The surface of lipoate--protein ligase covered by this nanobody was a patch of strands and loops beside a helix, with exposed phenylalanines lying among charged side chains. All structures were modelled, and the effect of each mutation on binding was computed rather than measured.

Target sequence: MHGEYKVPGGKLVVADLRVHNGLLTDVRISGDFFLEPPEALDAINHALSGLPAEADEAQLSEAVARALPADAELFGFSPDAVAVVVRRALA

Starting nanobody: EVQLVESGGGLVQPGRSLTLSCAASGFTVSDYNLGWYRQAPGKQRELVAAIIVDDTEYADSVKGRFTISRDNAKNSIYLQMNSLRPEDTALYYCAAKEFRGEYVLYWGQGTQVTVSS

Structure prediction before any mutation:
Amino acid sequence: MHGEYKVPGGKLVVADLRVHNGLLTDVRISGDFFLEPPEALDAINHALSGLPAEADEAQLSEAVARALPADAELFGFSPDAVAVVVRRALA
Amino acid sequence: EVQLVESGGGLVQPGRSLTLSCAASGFTVSDYNLGWYRQAPGKQRELVAAIIVDDTEYADSVKGRFTISRDNAKNSIYLQMNSLRPEDTALYYCAAKEFRGEYVLYWGQGTQVTVSS
């Protein structure tokens, strides 16, 4: 499953994922952005894996925000942008 | 083989300027998202300036003082650093990340900038 979102005032975010037994699996977030530290991207992918495919944007965004290291810096996107692109991949 | 080679670092007094250069090979800079990172001793690495597709972005600490640019004909990236402060002292790295692909970040070896009286 694939979704794309051009963040207003931001950059392209892309989600690739699968659904297995009603849960998100094999989540990969990519796009045109920088993030620091780079390991925070793995944290985002892991936070989304295992969530219900029916999770709304607020639930998805909260899960991403909680998984990020306190010192993480995102350039061009946000936890909300990730939530939007994941819902788009599922549509 | 992707390579990034930084140059132009040195010792300068506060309030002075430096221009850092980054020569890229093995890829075309216009096809990549480009950045300058810095890391001071004992501190976390931080992105200070980026070209993301066709937009520039800056860390708040350098906004108005630093300018990132690229020269596609020379396949090079630059960082103009004006009004340098002691807090800008760091090892500066050029970085590149391919458009839309997996998050794979290429780095140079860094060039040292020291701002001191």

Numbering runs sequentially along each chain, not by an antibody scheme. In the starting model, target F34 was surrounded by binder residues including N33, Y37, L47, A50, I52 and K97. Nearby, binder N33 hydrogen-bonded to target D32, and binder D55 formed a salt bridge with target K11. Each mutant was built on, and compared with, the best design so far, called the baseline.

## Mutant 1: F99S

F99S, in CDR3, ranked better and became the baseline. The phenylalanine had only grazed target D32, whereas serine hydrogen-bonded to it, and a small hydroxyl probably suited this carboxylate better than an aromatic ring. Binder K97 and G101 also gained hydrogen bonds to the target backbone at F33 and G31, respectively, although binder Y103 lost several contacts.

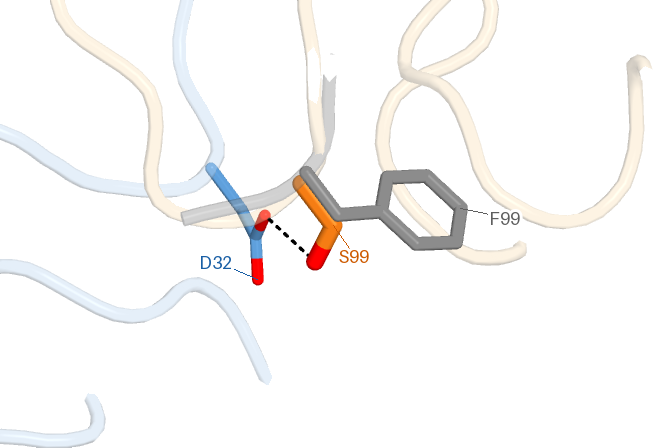
F99S is shown beside target D32, with the old side chain gray, the new one orange and the target blue. Throughout, dashed lines are the polar contacts of just the one model drawn; the text follows the consensus of the predictions, so the two can differ.

## Mutant 2: G101Y

With G101Y in CDR3, the modelled interface deteriorated sharply. The glycine had shared a backbone hydrogen bond with target G31. The mutant could not be placed reliably, but a large ring plausibly prevented the two backbones from approaching so closely.

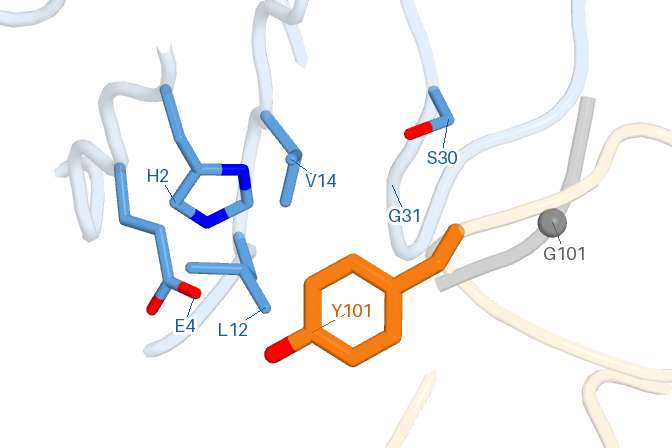
G101Y is laid onto the earlier pose, near target L12, V14, S30 and G31.

## Mutant 3: L34I+Y103V

L34I+Y103V came out behind in the prediction. In CDR1, binder residue 34 made only marginal contact with target F34 in either form. In CDR3, Y103 had rested against target P38 and L41 and hydrogen-bonded to D42, while valine hardly reached the first two and had no hydroxyl to offer. That loss seemed the likelier cause, though neither mutation was tested alone.

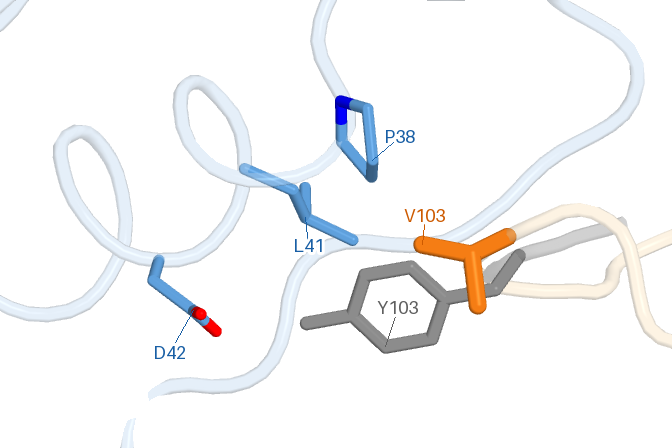
Y103V is shown with target P38, L41 and D42.

## Mutant 4: E102W

E102W gave a poorer predicted binder and was dropped. This CDR3 glutamate had formed a salt bridge with target R28 and touched S30, whereas tryptophan lay against R28 and L41. Binder G101 lost its backbone bond to target G31, and binder Y103 lost contact with target P38, suggesting that the bulky indole disturbed the loop.

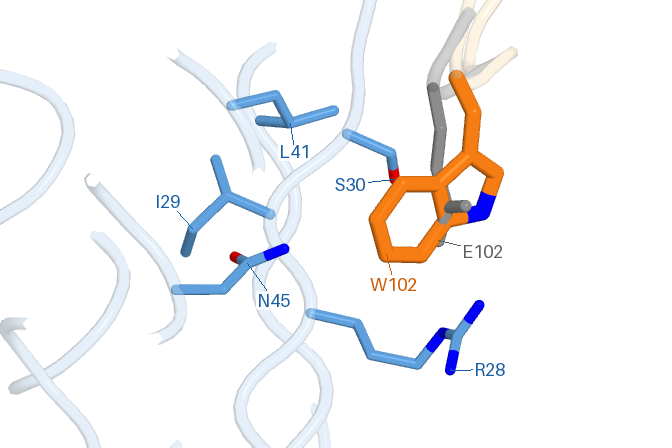
E102W is shown near target R28, S30 and L41.

## Mutant 5: G35I

G35I, in CDR1, ranked far worse. The glycine had sat just within reach of target F34, and no dependable pose emerged with isoleucine. A branched side chain may have taken space needed by the target's ring, or crowded the binder residues around it.

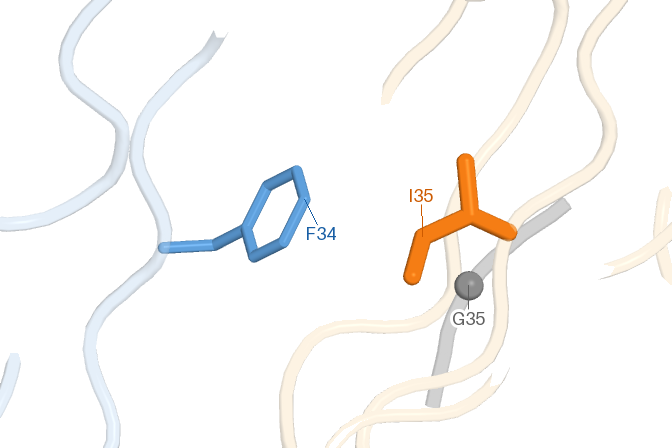
G35I is shown beside target F34.

## Mutant 6: E102L

The modelled interface improved with E102L, which joined F99S in the baseline. Leucine gave up the salt bridge with target R28 and settled against P38 and L41 on the helix. Among other shifts, the backbone of binder L47 gained a hydrogen bond to target E73, and binder K97 lost one to target G31. The salt bridge was therefore dispensable, and this nonpolar patch appeared to suit a medium aliphatic side chain better than tryptophan.

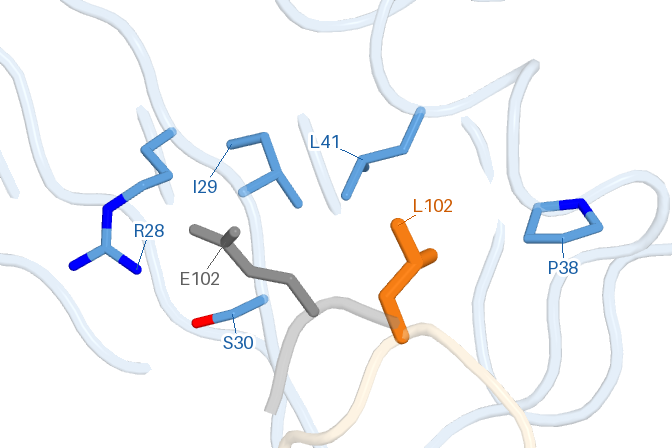
E102L is shown with target R28, S30, P38 and L41.

## Mutant 7: G35P+Y58N

G35P+Y58N was expected to hurt binding greatly. Binder G35 had lightly touched target F34, as Y58 in CDR2 had touched target F75, and the mutant gave no trustworthy pose. Proline both adds bulk and restricts the backbone. The G35I result made it the main suspect, without excluding a contribution from Y58N.

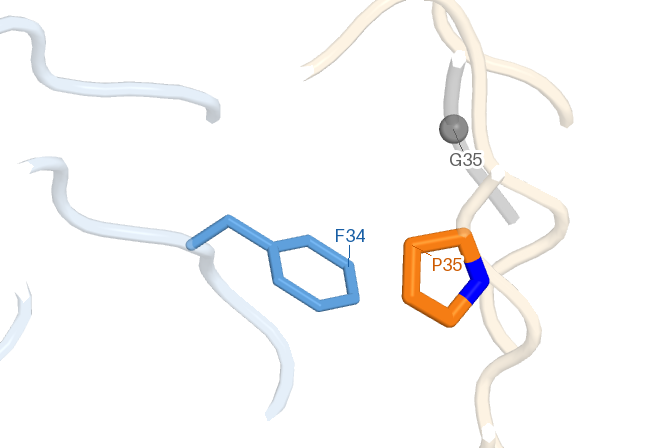
G35P is shown next to target F34.

## Mutant 8: Y58L

Y58L left the ranking essentially unchanged and was not kept. Tyrosine and leucine both merely skimmed target F75, so the aromatic ring at this CDR2 position seemed to contribute little.

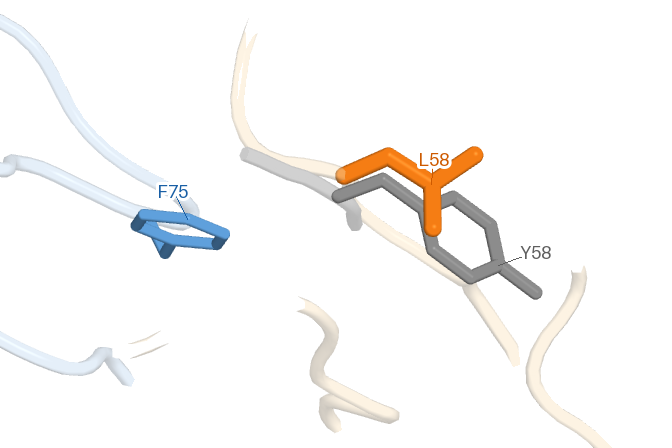
Y58L is shown beside target F75.

## Mutant 9: A50V

A50V, in CDR2, came out about level, and the baseline retained alanine. Both side chains contacted target F34 and F75. Binder E57 gained a hydrogen bond to the backbone of target G76 and binder L47 reached target E36, but binder I52 lost contact with target F75. The extra methyl groups apparently rearranged the packing without net benefit.

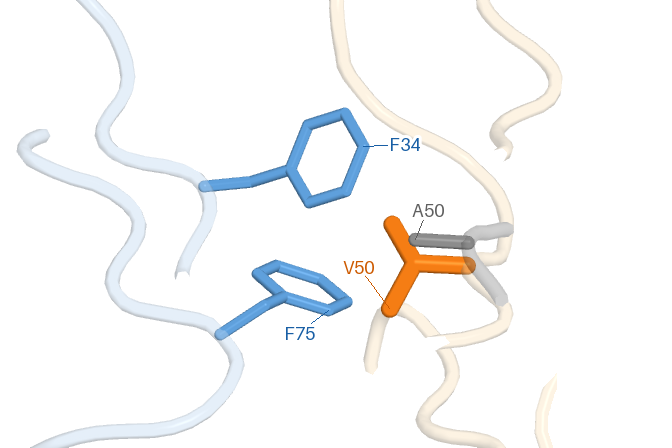
A50V is shown with target F34 and F75.

## Mutant 10: R100Q

R100Q was expected neither to help nor to hurt, and was set aside. Glutamine lost the arginine's contact with target V14 and its hydrogen bond to S30, but still lay against G31 and bonded to D32 through its own backbone. At this CDR3 position, the main chain probably mattered more than the charged tip.

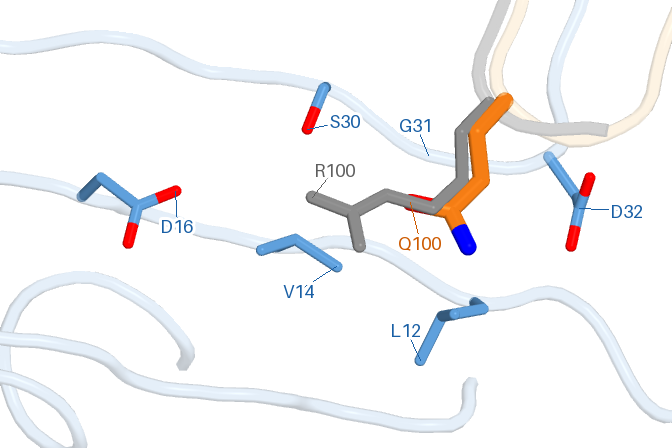
R100Q is shown near target V14, S30, G31 and D32.

## Mutant 11: G35L+D55Y

G35L+D55Y was a much poorer predicted binder, with no reliable placement on the target. Leucine again added bulk near target F34, while tyrosine removed the CDR2 carboxylate that had paired with target K11. The change at binder position 35 might have sufficed, so the value of that salt bridge remained unresolved.

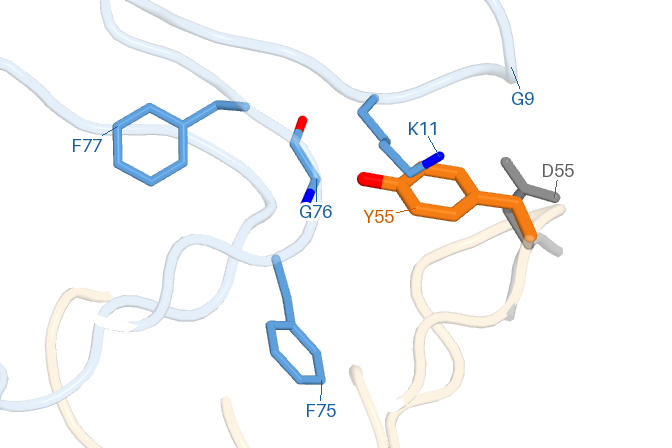
D55Y is laid onto the earlier pose, near target G9, K11 and F75.

## Mutant 12: V53I

V53I ranked about the same as the baseline and was not adopted. Valine in CDR2 had lain at the fringe of target G10 and D32, and the longer isoleucine made fuller contact with D32. Extra hydrocarbon against a charged residue presumably offered little reward.

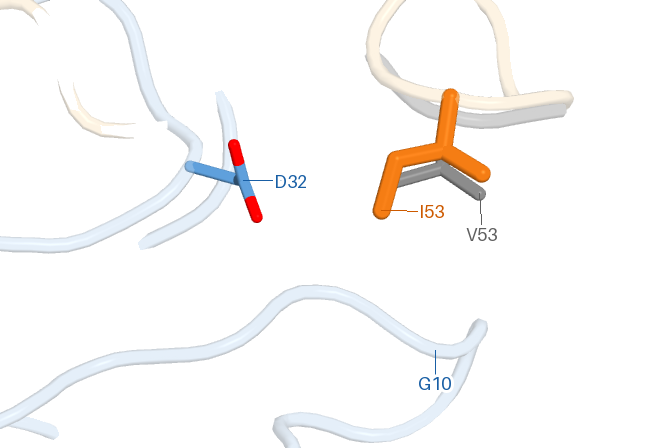
V53I is shown with target G10 and D32.

## Mutant 13: A50I+I52T

The CDR2 pair A50I+I52T fell far behind in the prediction. Binder I52 had spanned target K11, D32, F33, F34 and F75, but threonine kept only K11, to which it hydrogen-bonded. Isoleucine at binder position 50 retained target F34 and exchanged F75 for K11, while binder D55 traded its salt bridge with K11 for a backbone hydrogen bond. The new polar contacts apparently could not replace broad nonpolar packing, although the two mutations were not separated.

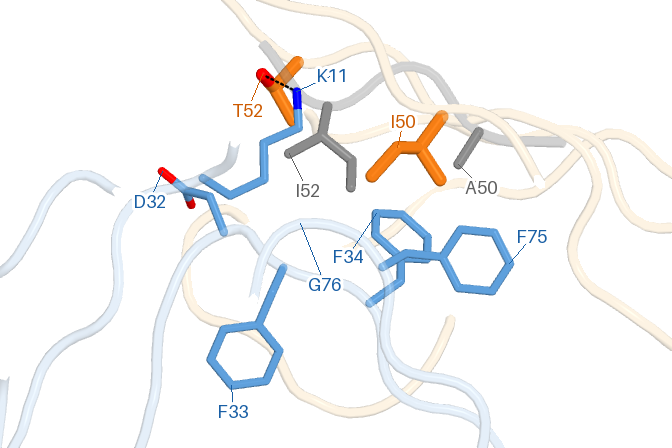
A50I+I52T is shown with target K11, D32, F33, F34 and F75.

## Mutant 14: L102P

L102P ranked far worse. Leucine had covered target P38 and L41, and the proline mutant yielded no convincing complex. Proline is also nonpolar, but it reaches less far, lacks an amide hydrogen and may have forced CDR3 into another shape.

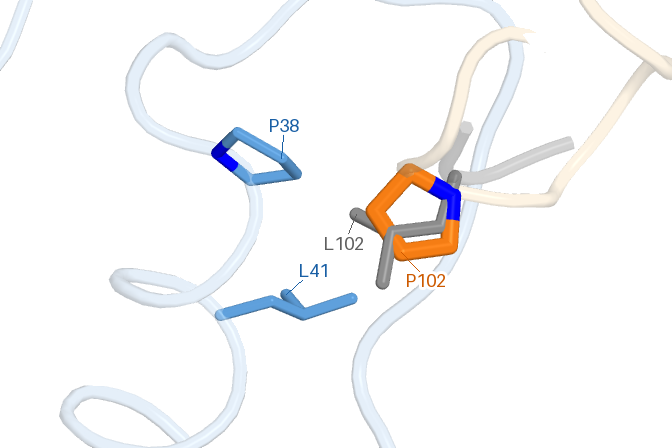
L102P is shown beside target P38 and L41.

## Mutant 15: E57Y+K97I

With E57Y+K97I, the modelled interface deteriorated severely and the pose became uncertain. In CDR2, E57 had formed a salt bridge with target K11 and contacted F75. In CDR3, K97 had lain along target F34 and hydrogen-bonded to the backbone of F33. An isoleucine side chain cannot donate that bond, but either mutation could have been responsible.

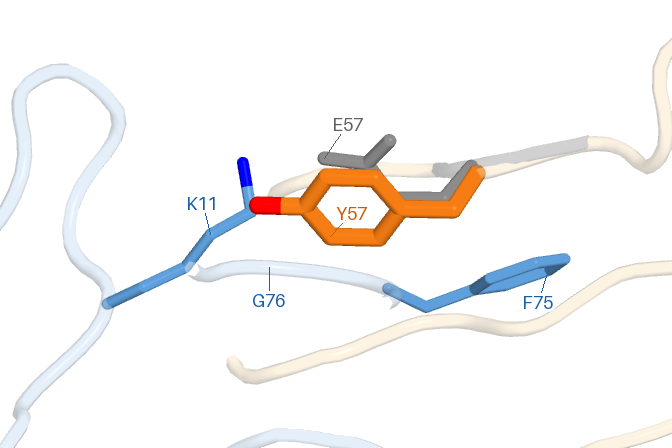
E57Y is laid onto the earlier pose, near target K11, F75 and G76.

## Mutant 16: N33R

N33R, in CDR1, was expected to hurt binding badly. Asparagine had hydrogen-bonded to target D32 while touching F34, and the mutant had no credible pose. Although arginine complements aspartate in charge, it was probably too long for this closely packed site.

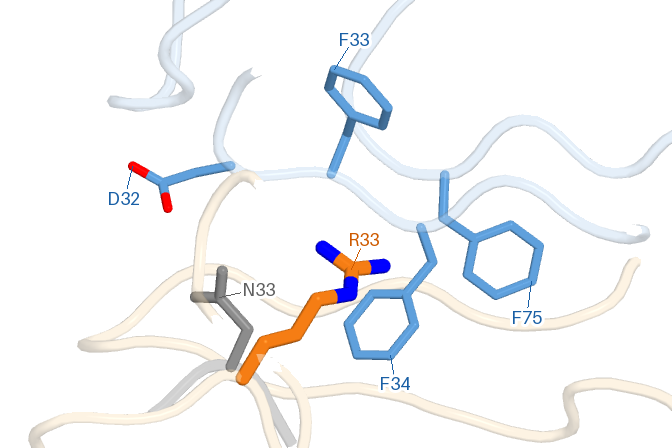
N33R is laid onto the earlier pose, near target D32, F33, F34 and F75.

## Mutant 17: E57T+Y58D

E57T+Y58D, in CDR2, came out ahead in the prediction and became the baseline. Threonine kept contact with target F75 but gave up the salt bridge to K11, while aspartate, like the tyrosine before it, scarcely met F75. Binder A59 gained contact with target F75 as binder A50 lost it, and binder L47 gained target E36 but lost its bond to E73. These exchanges did not clearly explain the improvement, and neither mutation could be credited alone.

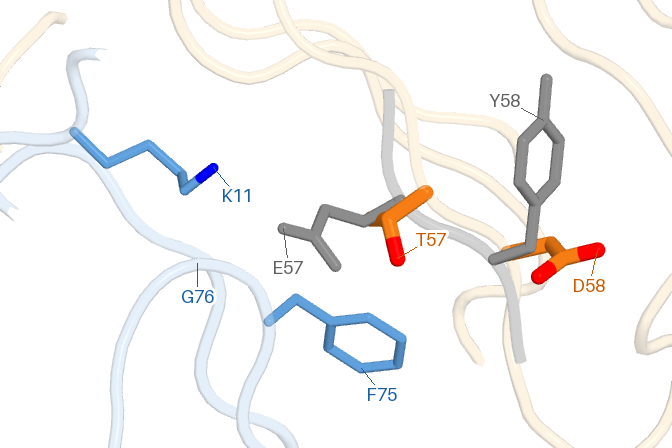
E57T+Y58D is shown with target K11, F75 and G76.

## The resulting design

The best design was F99S+E102L+E57T+Y58D. It ranked far better than the starting nanobody, and its interface was predicted with moderate confidence.

Final nanobody: EVQLVESGGGLVQPGRSLTLSCAASGFTVSDYNLGWYRQAPGKQRELVAAIIVDDTTDADSVKGRFTISRDNAKNSIYLQMNSLRPEDTALYYCAAKESRGLYVLYWGQGTQVTVSS

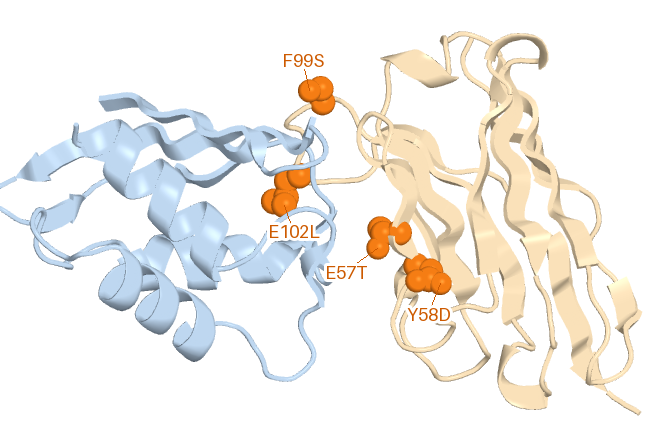
The final complex is shown with the target pale blue, the binder pale orange and the side chains that differ from the start as orange spheres.

The predictions favored a binder that covered target F34 and F75 with nonpolar surface, supplied by Y37, L47, I52 and a small residue at position 50. Around this core, they favored short polar side chains at binder positions 33 and 99 for target D32, and leucine at 102 for target P38 and L41. The best design also kept Y103 against that helix, K97 bonded to the target backbone and D55 paired with target K11, though these were changed only in double mutants. T57 and D58 were favored as a pair, while binder positions 53 and 100 each tolerated the substitution tried.

The changes to avoid, by these predictions, were larger residues in place of binder G35 or G101, arginine at 33, tryptophan or proline at 102, and a bulkier residue 50 combined with a polar residue 52. On this surface, the models favored side chains that matched the available space as well as the neighboring chemistry.